User: The target is bacterial D-aminoacyl-tRNA deacylase.

Target sequence: MVALVQRVSEAAVEIDGAPVGAIEHGLLILLGVHEDDTRTESAWCAEKCARLRVFPDADGKMDESLLDTGGDALVVPQFTLYGDTSVGNRPSFTEAAPPDRADRLYEHFVRELEGHLGQDVPTGEFGAMMDVRLTNDGPVTLWVERRADE

Starting nanobody, numbered sequentially rather than by an antibody scheme: QVQLQESGGGLVQAGGSLRLSCTTSGFTYEPEILSWFRQAPGEEREFVGAIVASLGLTDYADSVKGRFTISRDNAKNTFYLQMNSLKTEDTAVYYCAKDKRIAEFGLAEDYEYWGQGTQVTVSS

Computed backbone of the complex, before any changes:
């Protein structure tokens, strides 16, 4: 499983010209589900995102997590994170989980993250065409990955 | 201490205009997300519209589209509801509502912070 994490001052998901989920300060999480993922990888990635120390402390050092700040997360499904561009210029997505499994593990990730944060986590819509708008605050962007063979 | 304070309500004739203000204070960061709701006597709170200000996103209930506009001031601590072409059906108590995260904009139960409301009365 991969979570592409961006620190944001605000982020929103728009479908058909209307916002369907939004946050102020927090993390935008683009989530890709691998074909070999289980609930173990999903739970690990959710806890990692909740505890990731990327927010500034009183001295301006990245030392605070979502749990420490009470910040929010917006989770968007993004299977194209498993795009293989190593051969030719057309991406291949053979490592991405099939839609039904990806949707179940995406939902499991969201529930695990909600459990850690103690609050609702706004989401995009799985399988929808979405506009994702954000202001990256930093910038800060991190690749959080867990594989089933680890 | 987090506070929302509405102002600008009153009596207005049908076809007239009114601007409501929502002043925000006590938030750690500059407010970006704000929604307006209204409640007529004996009814549940109804979604009017929302803004995600720096992202340039707005949404409106079908009953107010093209007549109402939400904006934020340059100091980023006051939100406005501009109400044009007012109808007697727009008579309600108007509330600003806020949360740092919104999963469903039209759902009043998702909002933690509310103003006290301001009465708008539209006469024929």
């Amino acid at each position: 499983m991969v979570a592409l994490v961006q620190r944001v001052s605000e982020a929103a998901v728009e479908i058909d010209g209307a916002p369907v989920g939004a946050i102020e300060h927090g993390l935008l999480i683009l989530l890709g589900v691998h074909e070999d993922d289980t609930r173990t990888e999903s739970a690990w990635c959710a806890e990692k995102c909740a505890r990731l120390r990327v927010f500034p402390d009183a001295d301006g050092k990245m030392d605070e997590s979502l749990l420490d700040t009470g910040g929010d997360a917006l989770v968007v499904p993004q299977f194209t994170l498993y795009g293989d561009t190593s051969v030719g210029n057309r991406p291949s997505f053979t490592e991405a989980a099939p839609p039904d499994r990806a949707d179940r593990l995406y939902e499991h990730f969201v529930r695990e993250l909600e459990g850690h944060l103690g609050q609702d986590v706004p989401t995009g819509e799985f399988g929808a065409m979405m506009d994702v708008r954000l202001t990256n605050d930093g910038p800060v962007t991190l690749w959080v990955e867990r594989r089933a063979d680890e | 201490q987090v506070q929302l304070q509405e102002s600008g309500g009153g009596l207005v004739q049908a076809g007239g205009s009114l601007r409501l203000s929502c002043t925000t204070s006590g938030f750690t960061y500059e407010p970006e997300i704000l929604s307006w709701f209204r409640q007529a006597p004996g009814e549940e709170r109804e979604f009017v519209g929302a803004i995600v200000a720096s992202l340039g996103l707005t949404d409106y209930a079908d009953s107010v589209k093209g007549r109402f506009t939400i904006s934020r001031d340059n100091a980023k601590n006051t939100f406005y509801l501009q109400m044009n072409s007012l109808k007697t059906e727009d008579t309600a108590v108007y509330y600003c509502a806020k949360d740092k995260r919104i999963a469903e904009f039209g759902l009043a139960e998702d909002y933690e912070y509310w103003g006290q409301g301001t009465q708008v009365t539209v006469s024929s």

Advisor: All structures and binding outcomes here are computed, not measured.

User: Does the nanobody variant with Tyr29Arg, Glu32Asn and Ile102Val gain or lose predicted affinity?

Advisor: It gains predicted affinity and becomes the baseline. In CDR1, Arg29 still rests against target His25 and adds a hydrogen bond to it. Asn32 removes a negative charge beside target Glu10, while CDR3's Val102 preserves a backbone hydrogen bond with target Ala22. Reduced repulsion and the new bond may both help, but their effects cannot be separated.

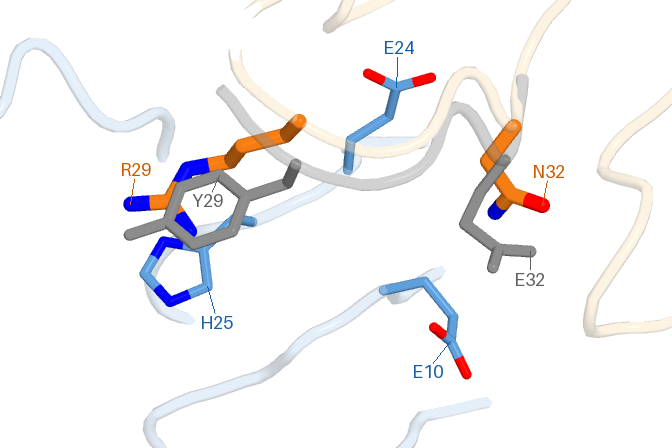
Glu32Asn and Tyr29Arg, with old side chains gray, new ones orange, and target Glu10, Glu24 and His25 blue. Here and below, any dashes link polar atoms that lie close in one sampled model; the description keeps to bonds found in a majority of the models.

User: Is a variant adding Val52Ala, Leu57Glu and Ala103Ser predicted to bind more strongly?

Advisor: No, it appears far weaker, with no reliable binding position predicted. In the baseline, CDR2's Leu57 lies against target Pro19 and Arg133, and CDR3's Ala103 meets target Pro122. Making both polar may spoil that packing. Val52 has only a glancing contact to lose.

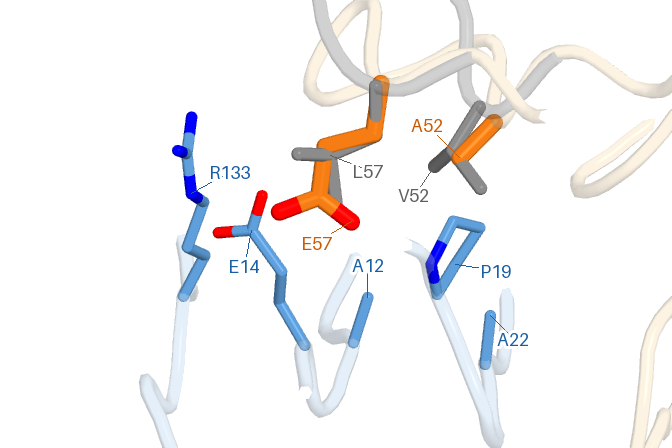
Leu57Glu and Val52Ala overlaid on the baseline pose, with target Pro19, Ala22 and Arg133.

User: Are Arg29Gly, Leu55Ile and Phe105Leu likely to harm binding?

Advisor: Yes, severe harm is predicted, and the binder's placement becomes uncertain. Glycine removes the side chain that meets target His25. Isoleucine branches differently where CDR2's Leu55 fits against target Glu10, Ala11 and Arg133. Leucine replaces a CDR3 ring covering target Pro19 through Ala22. Any of these could contribute.

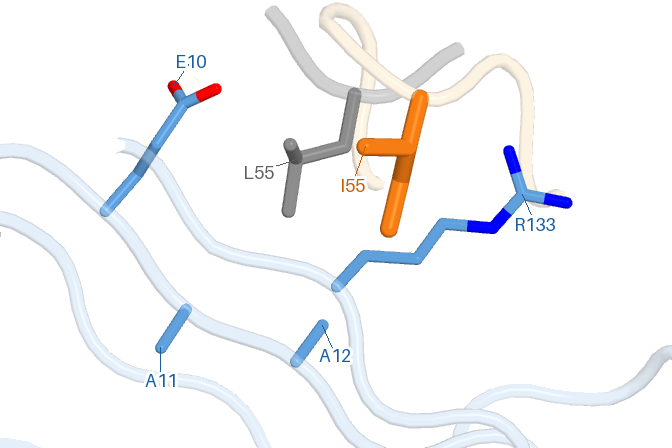
Leu55Ile beside target Glu10, Ala11, Ala12 and Arg133.

User: Would Asn32Leu, Ile33Thr and Leu57Ile change predicted binding?

Advisor: Yes, it is modelled as much weaker. CDR1's Ile33 spans target Ala22, Ile23 and Glu24, whereas the smaller, polar threonine reaches only the last. That loss may outweigh the new contacts of Leu32 with target Glu10 and Ile57 with target Glu14.

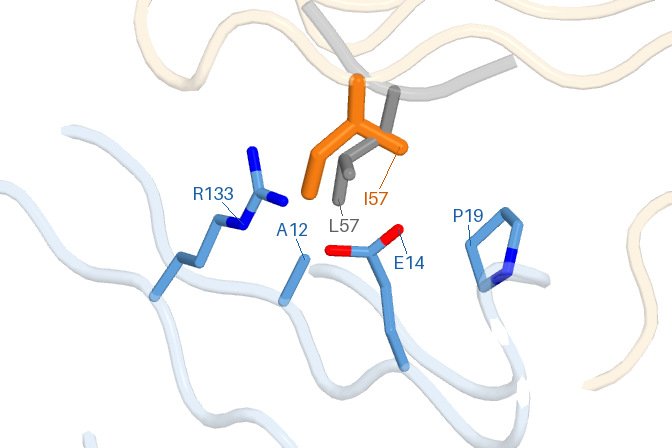
Leu57Ile near target Glu14, Pro19 and Arg133.

User: Does Val102Asn alone make the binder less effective?

Advisor: Yes, far less effective in the prediction, which finds no dependable pose. Val102 pairs its backbone with target Ala22, on a strand. Valine and the original isoleucine both favor an extended backbone, so a polar asparagine may support this pairing poorly.

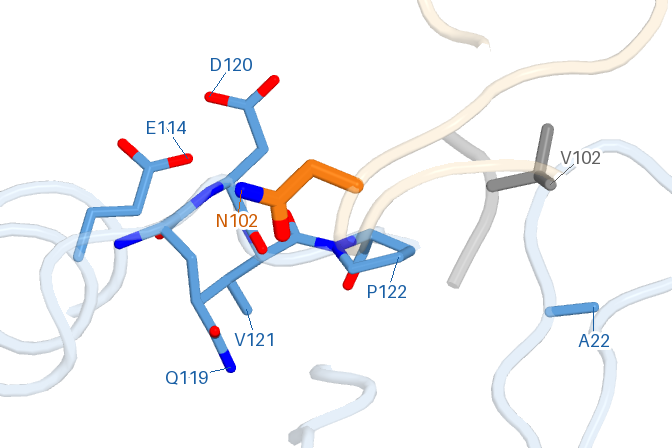
Val102Asn overlaid on the baseline pose, with target Ala22, Val121 and Pro122.

User: If we swap in Arg29Phe, does the binder hold on any differently?

Advisor: Yes, its predicted hold weakens. The ring still touches target His25 but cannot supply arginine's hydrogen bond, and binder Lys100 loses its packing against target Glu24. This suggests that arginine's polarity or charge matters here, beyond its bulk.

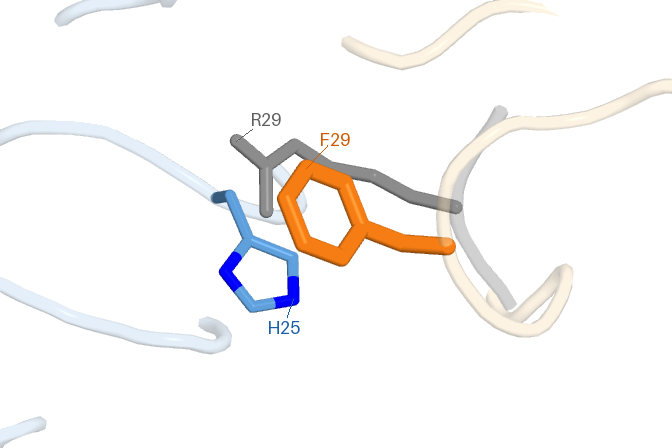
Arg29Phe beside target His25.

User: Does predicted affinity rise or fall with Arg29Thr, Pro31Lys and Leu55Arg?

Advisor: Predicted affinity falls sharply, and no convincing complex emerges. Threonine may be too short to bond with target His25, and Arg55 would bring positive charge toward target Arg133. CDR1's Pro31 only grazes target Glu24, so its role is unclear.

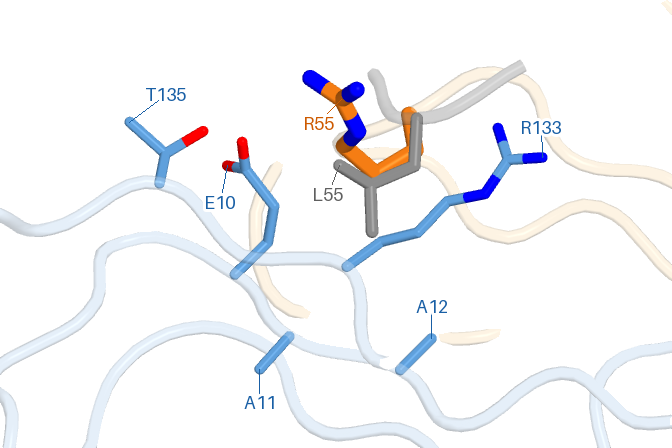
Leu55Arg overlaid on the baseline pose, with target Glu10, Ala11 and Arg133.

User: Is the variant with Arg29Pro, Asn32Glu and Ser54Arg predicted to bind more strongly?

Advisor: No, it is predicted to bind far more weakly. In CDR2, Arg54 replaces serine's hydrogen bond to target Glu10 with a salt bridge. However, Pro29 loses target His25, and Glu32 returns a negative charge beside target Glu24. Those costs plausibly exceed any benefit from the bridge.

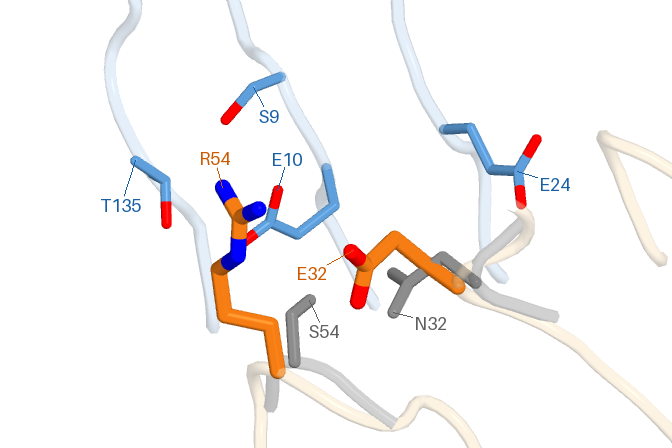
Asn32Glu and Ser54Arg near target Glu10 and Glu24.

User: Are Ser54Asn, Lys100Tyr and Glu104Asp likely to be harmful?

Advisor: No, they are predicted to help, and all three join the baseline. Asn54 touches target Glu10 without serine's hydrogen bond. In CDR3, Tyr100 keeps the backbone pairing with target Glu24 but gives up lysine's salt bridge to target Asp72 and hydrogen bond to target Gly70. Position 104 makes no lasting contact either way. Binder Val52 and Leu55 gain packing against target Ala22 and Ala12, respectively, but other hydrogen bonds disappear, so the contacts do not readily explain the gain.

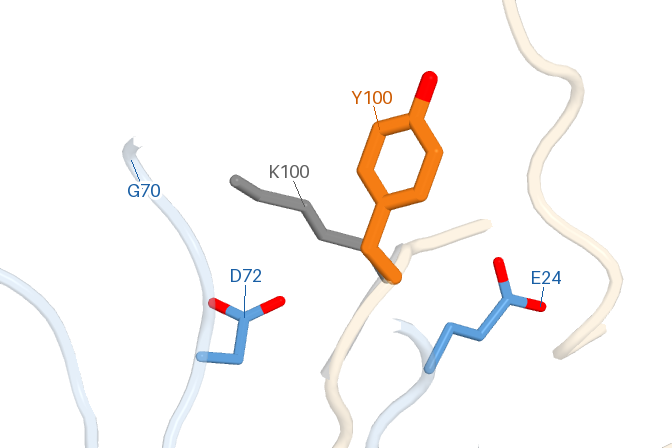
Lys100Tyr with target Glu24, Gly70 and Asp72.

User: Would Phe105His bind any differently from this baseline?

Advisor: Yes, predicted binding is much weaker. Phe105 lies across target Pro19, Val20 and Gly21. Histidine hydrogen-bonds to that proline's backbone but loses the other two residues. This stretch seems to prefer a broad, nonpolar ring to an extra polar bond.

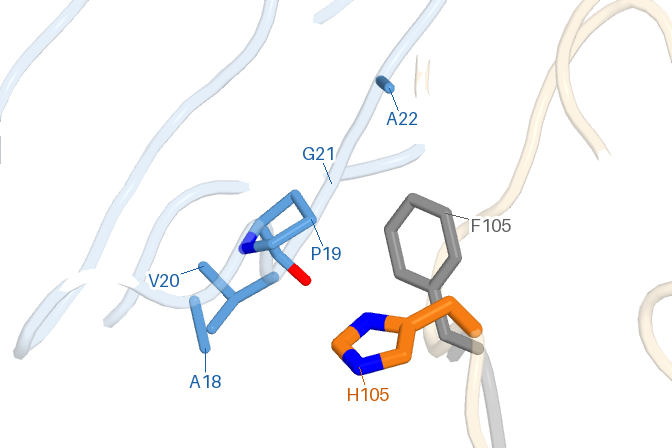
Phe105His against target Pro19, Val20 and Gly21.

User: Do Ile33Met, Asp59Asn and Asp110Trp make the binder less effective?

Advisor: Yes, it is expected to be far less effective. Met33 keeps target Ala22 and Ile23, trading packing against target Glu24 for a backbone hydrogen bond. CDR2's Asn59 retains target Ala18 and Pro19, while CDR3's Trp110 replaces a like charge near target Asp120 with direct contact. Binder Val52 loses target Ala22, but these changes hardly explain so large a drop.

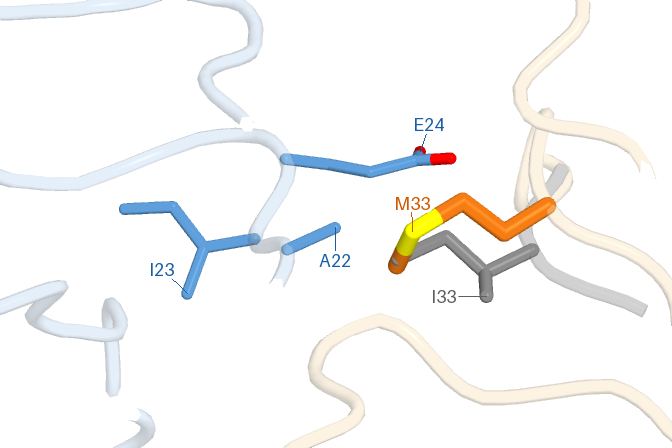
Ile33Met beside target Ala22, Ile23 and Glu24.

User: With Asp99Asn swapped in, does the binder's hold change?

Advisor: Yes, it is predicted to hold on better, and this becomes the baseline. Neither residue at this CDR3 position consistently touches the target. Removing a negative charge may suit the acidic site or alter the loop's shape, though no direct contact accounts for the result.

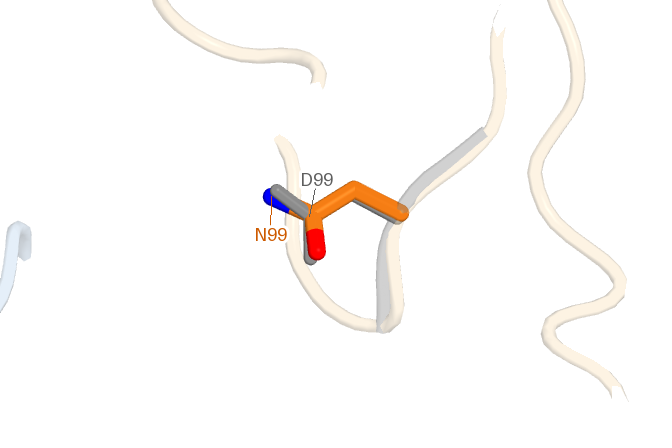
Asp99Asn, with no target residue close enough to be drawn.

User: Do Asn54Tyr, Arg101Phe and Ala103Val raise or lower predicted affinity?

Advisor: They lower predicted affinity greatly, leaving the pose unresolved. CDR3's Arg101 forms a salt bridge with target Asp72, which phenylalanine cannot reproduce, and touches target Gln119. The larger residues at 54 and 103 might also crowd target Glu10 and Pro122.

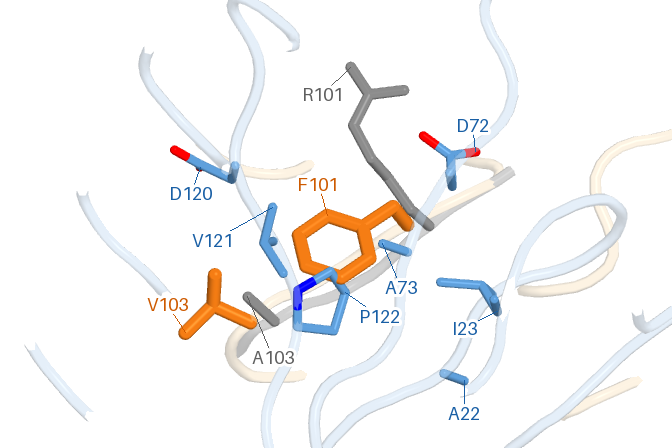
Arg101Phe and Ala103Val overlaid on the baseline pose, with target Asp72 and Pro122.

User: Is stronger binding predicted for Arg29Phe, Tyr100Lys and Phe105Leu?

Advisor: No, much weaker binding is predicted. Arg29 forms a salt bridge with target Glu24 in this baseline, and phenylalanine forfeits it. Leu105 keeps target Pro19 but loses Val20 and Gly21. Lys100 regains contacts with target Gly70 and Asp72, apparently without compensating.

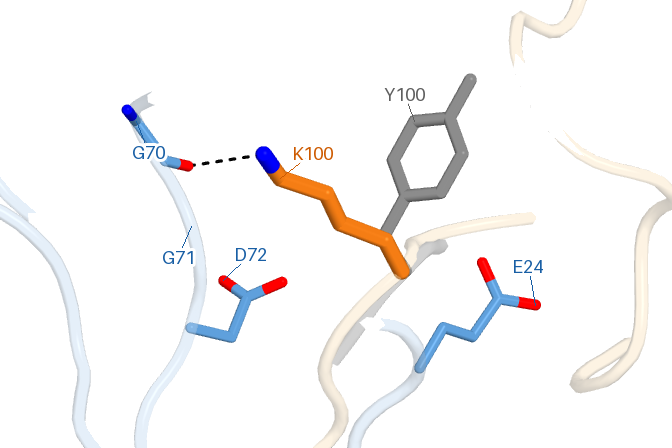
Tyr100Lys near target Glu24, Gly70 and Asp72.

User: Are Ile33Phe, Val52Ile and Phe105Leu likely to hurt binding?

Advisor: Yes, the predicted harm is large. Phe33 loses target Ala22 and Ile23. Val52 sits against target Pro19 and Ala22, whereas isoleucine only brushes the surface. Leu105 again reaches just target Pro19. All three thin the packing along one stretch, so they may share the blame.

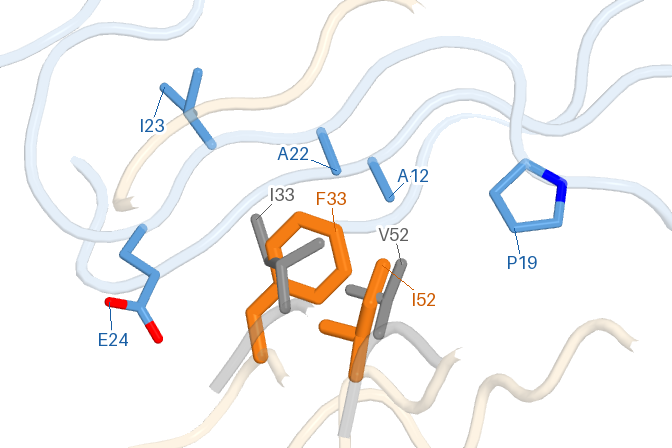
Ile33Phe and Val52Ile with target Pro19, Ala22, Ile23 and Glu24.

User: Would Val52Lys, Tyr100Arg and Arg101Gln leave binding any different?

Advisor: Yes, it is computed to be far weaker, with no trustworthy pose. Lys52 puts a charge where valine meets nonpolar target residues, and Gln101 lacks the charge to bridge with target Asp72. Arg100 could in principle keep tyrosine's backbone bond to target Glu24, so its effect is unclear.

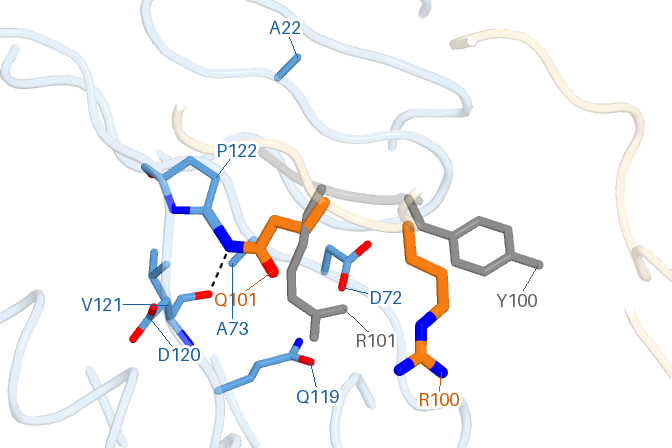
Arg101Gln and Tyr100Arg near target Asp72, Gln119 and Asp120.

User: Which design is best overall, and what does this target want from a binder?

Advisor: The best carries Tyr29Arg, Glu32Asn, Ser54Asn, Asp99Asn, Lys100Tyr, Ile102Val and Glu104Asp. It is predicted to bind far better than the starting nanobody, with a confidently modelled interface.

Its sequence: QVQLQESGGGLVQAGGSLRLSCTTSGFTREPNILSWFRQAPGEEREFVGAIVANLGLTDYADSVKGRFTISRDNAKNTFYLQMNSLKTEDTAVYYCAKNYRVADFGLAEDYEYWGQGTQVTVSS

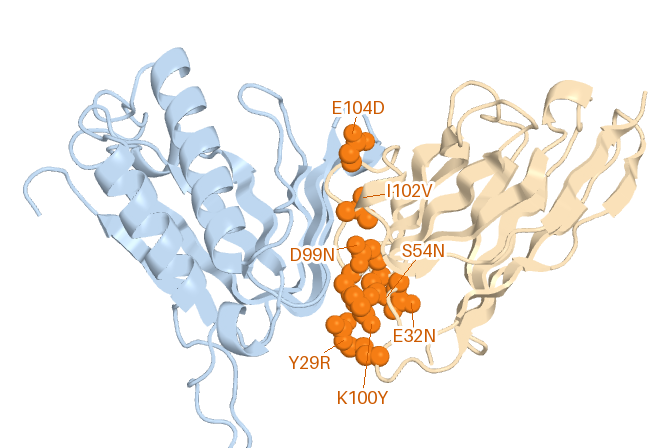
The final complex, with the target pale blue, the binder pale orange and the mutated side chains as orange spheres.

The predictions favor backbone pairing from binder positions 100 and 102 to target Glu24 and Ala22, surrounded by nonpolar packing. Single mutations support valine over asparagine at 102 and phenylalanine over histidine at 105. Combined mutations suggest, less directly, keeping the binder's aliphatic Ile33, Val52, Leu55 and Leu57 and its small Ala103.

Around that core, they favor arginine at 29, facing target Glu24 and His25, and neutral asparagine at 99. They probably also favor arginine at 101, facing target Asp72, and asparagine at 32. They argue against placing acidic side chains beside the target's glutamates, making the core polar, or giving up close packing for an extra hydrogen bond.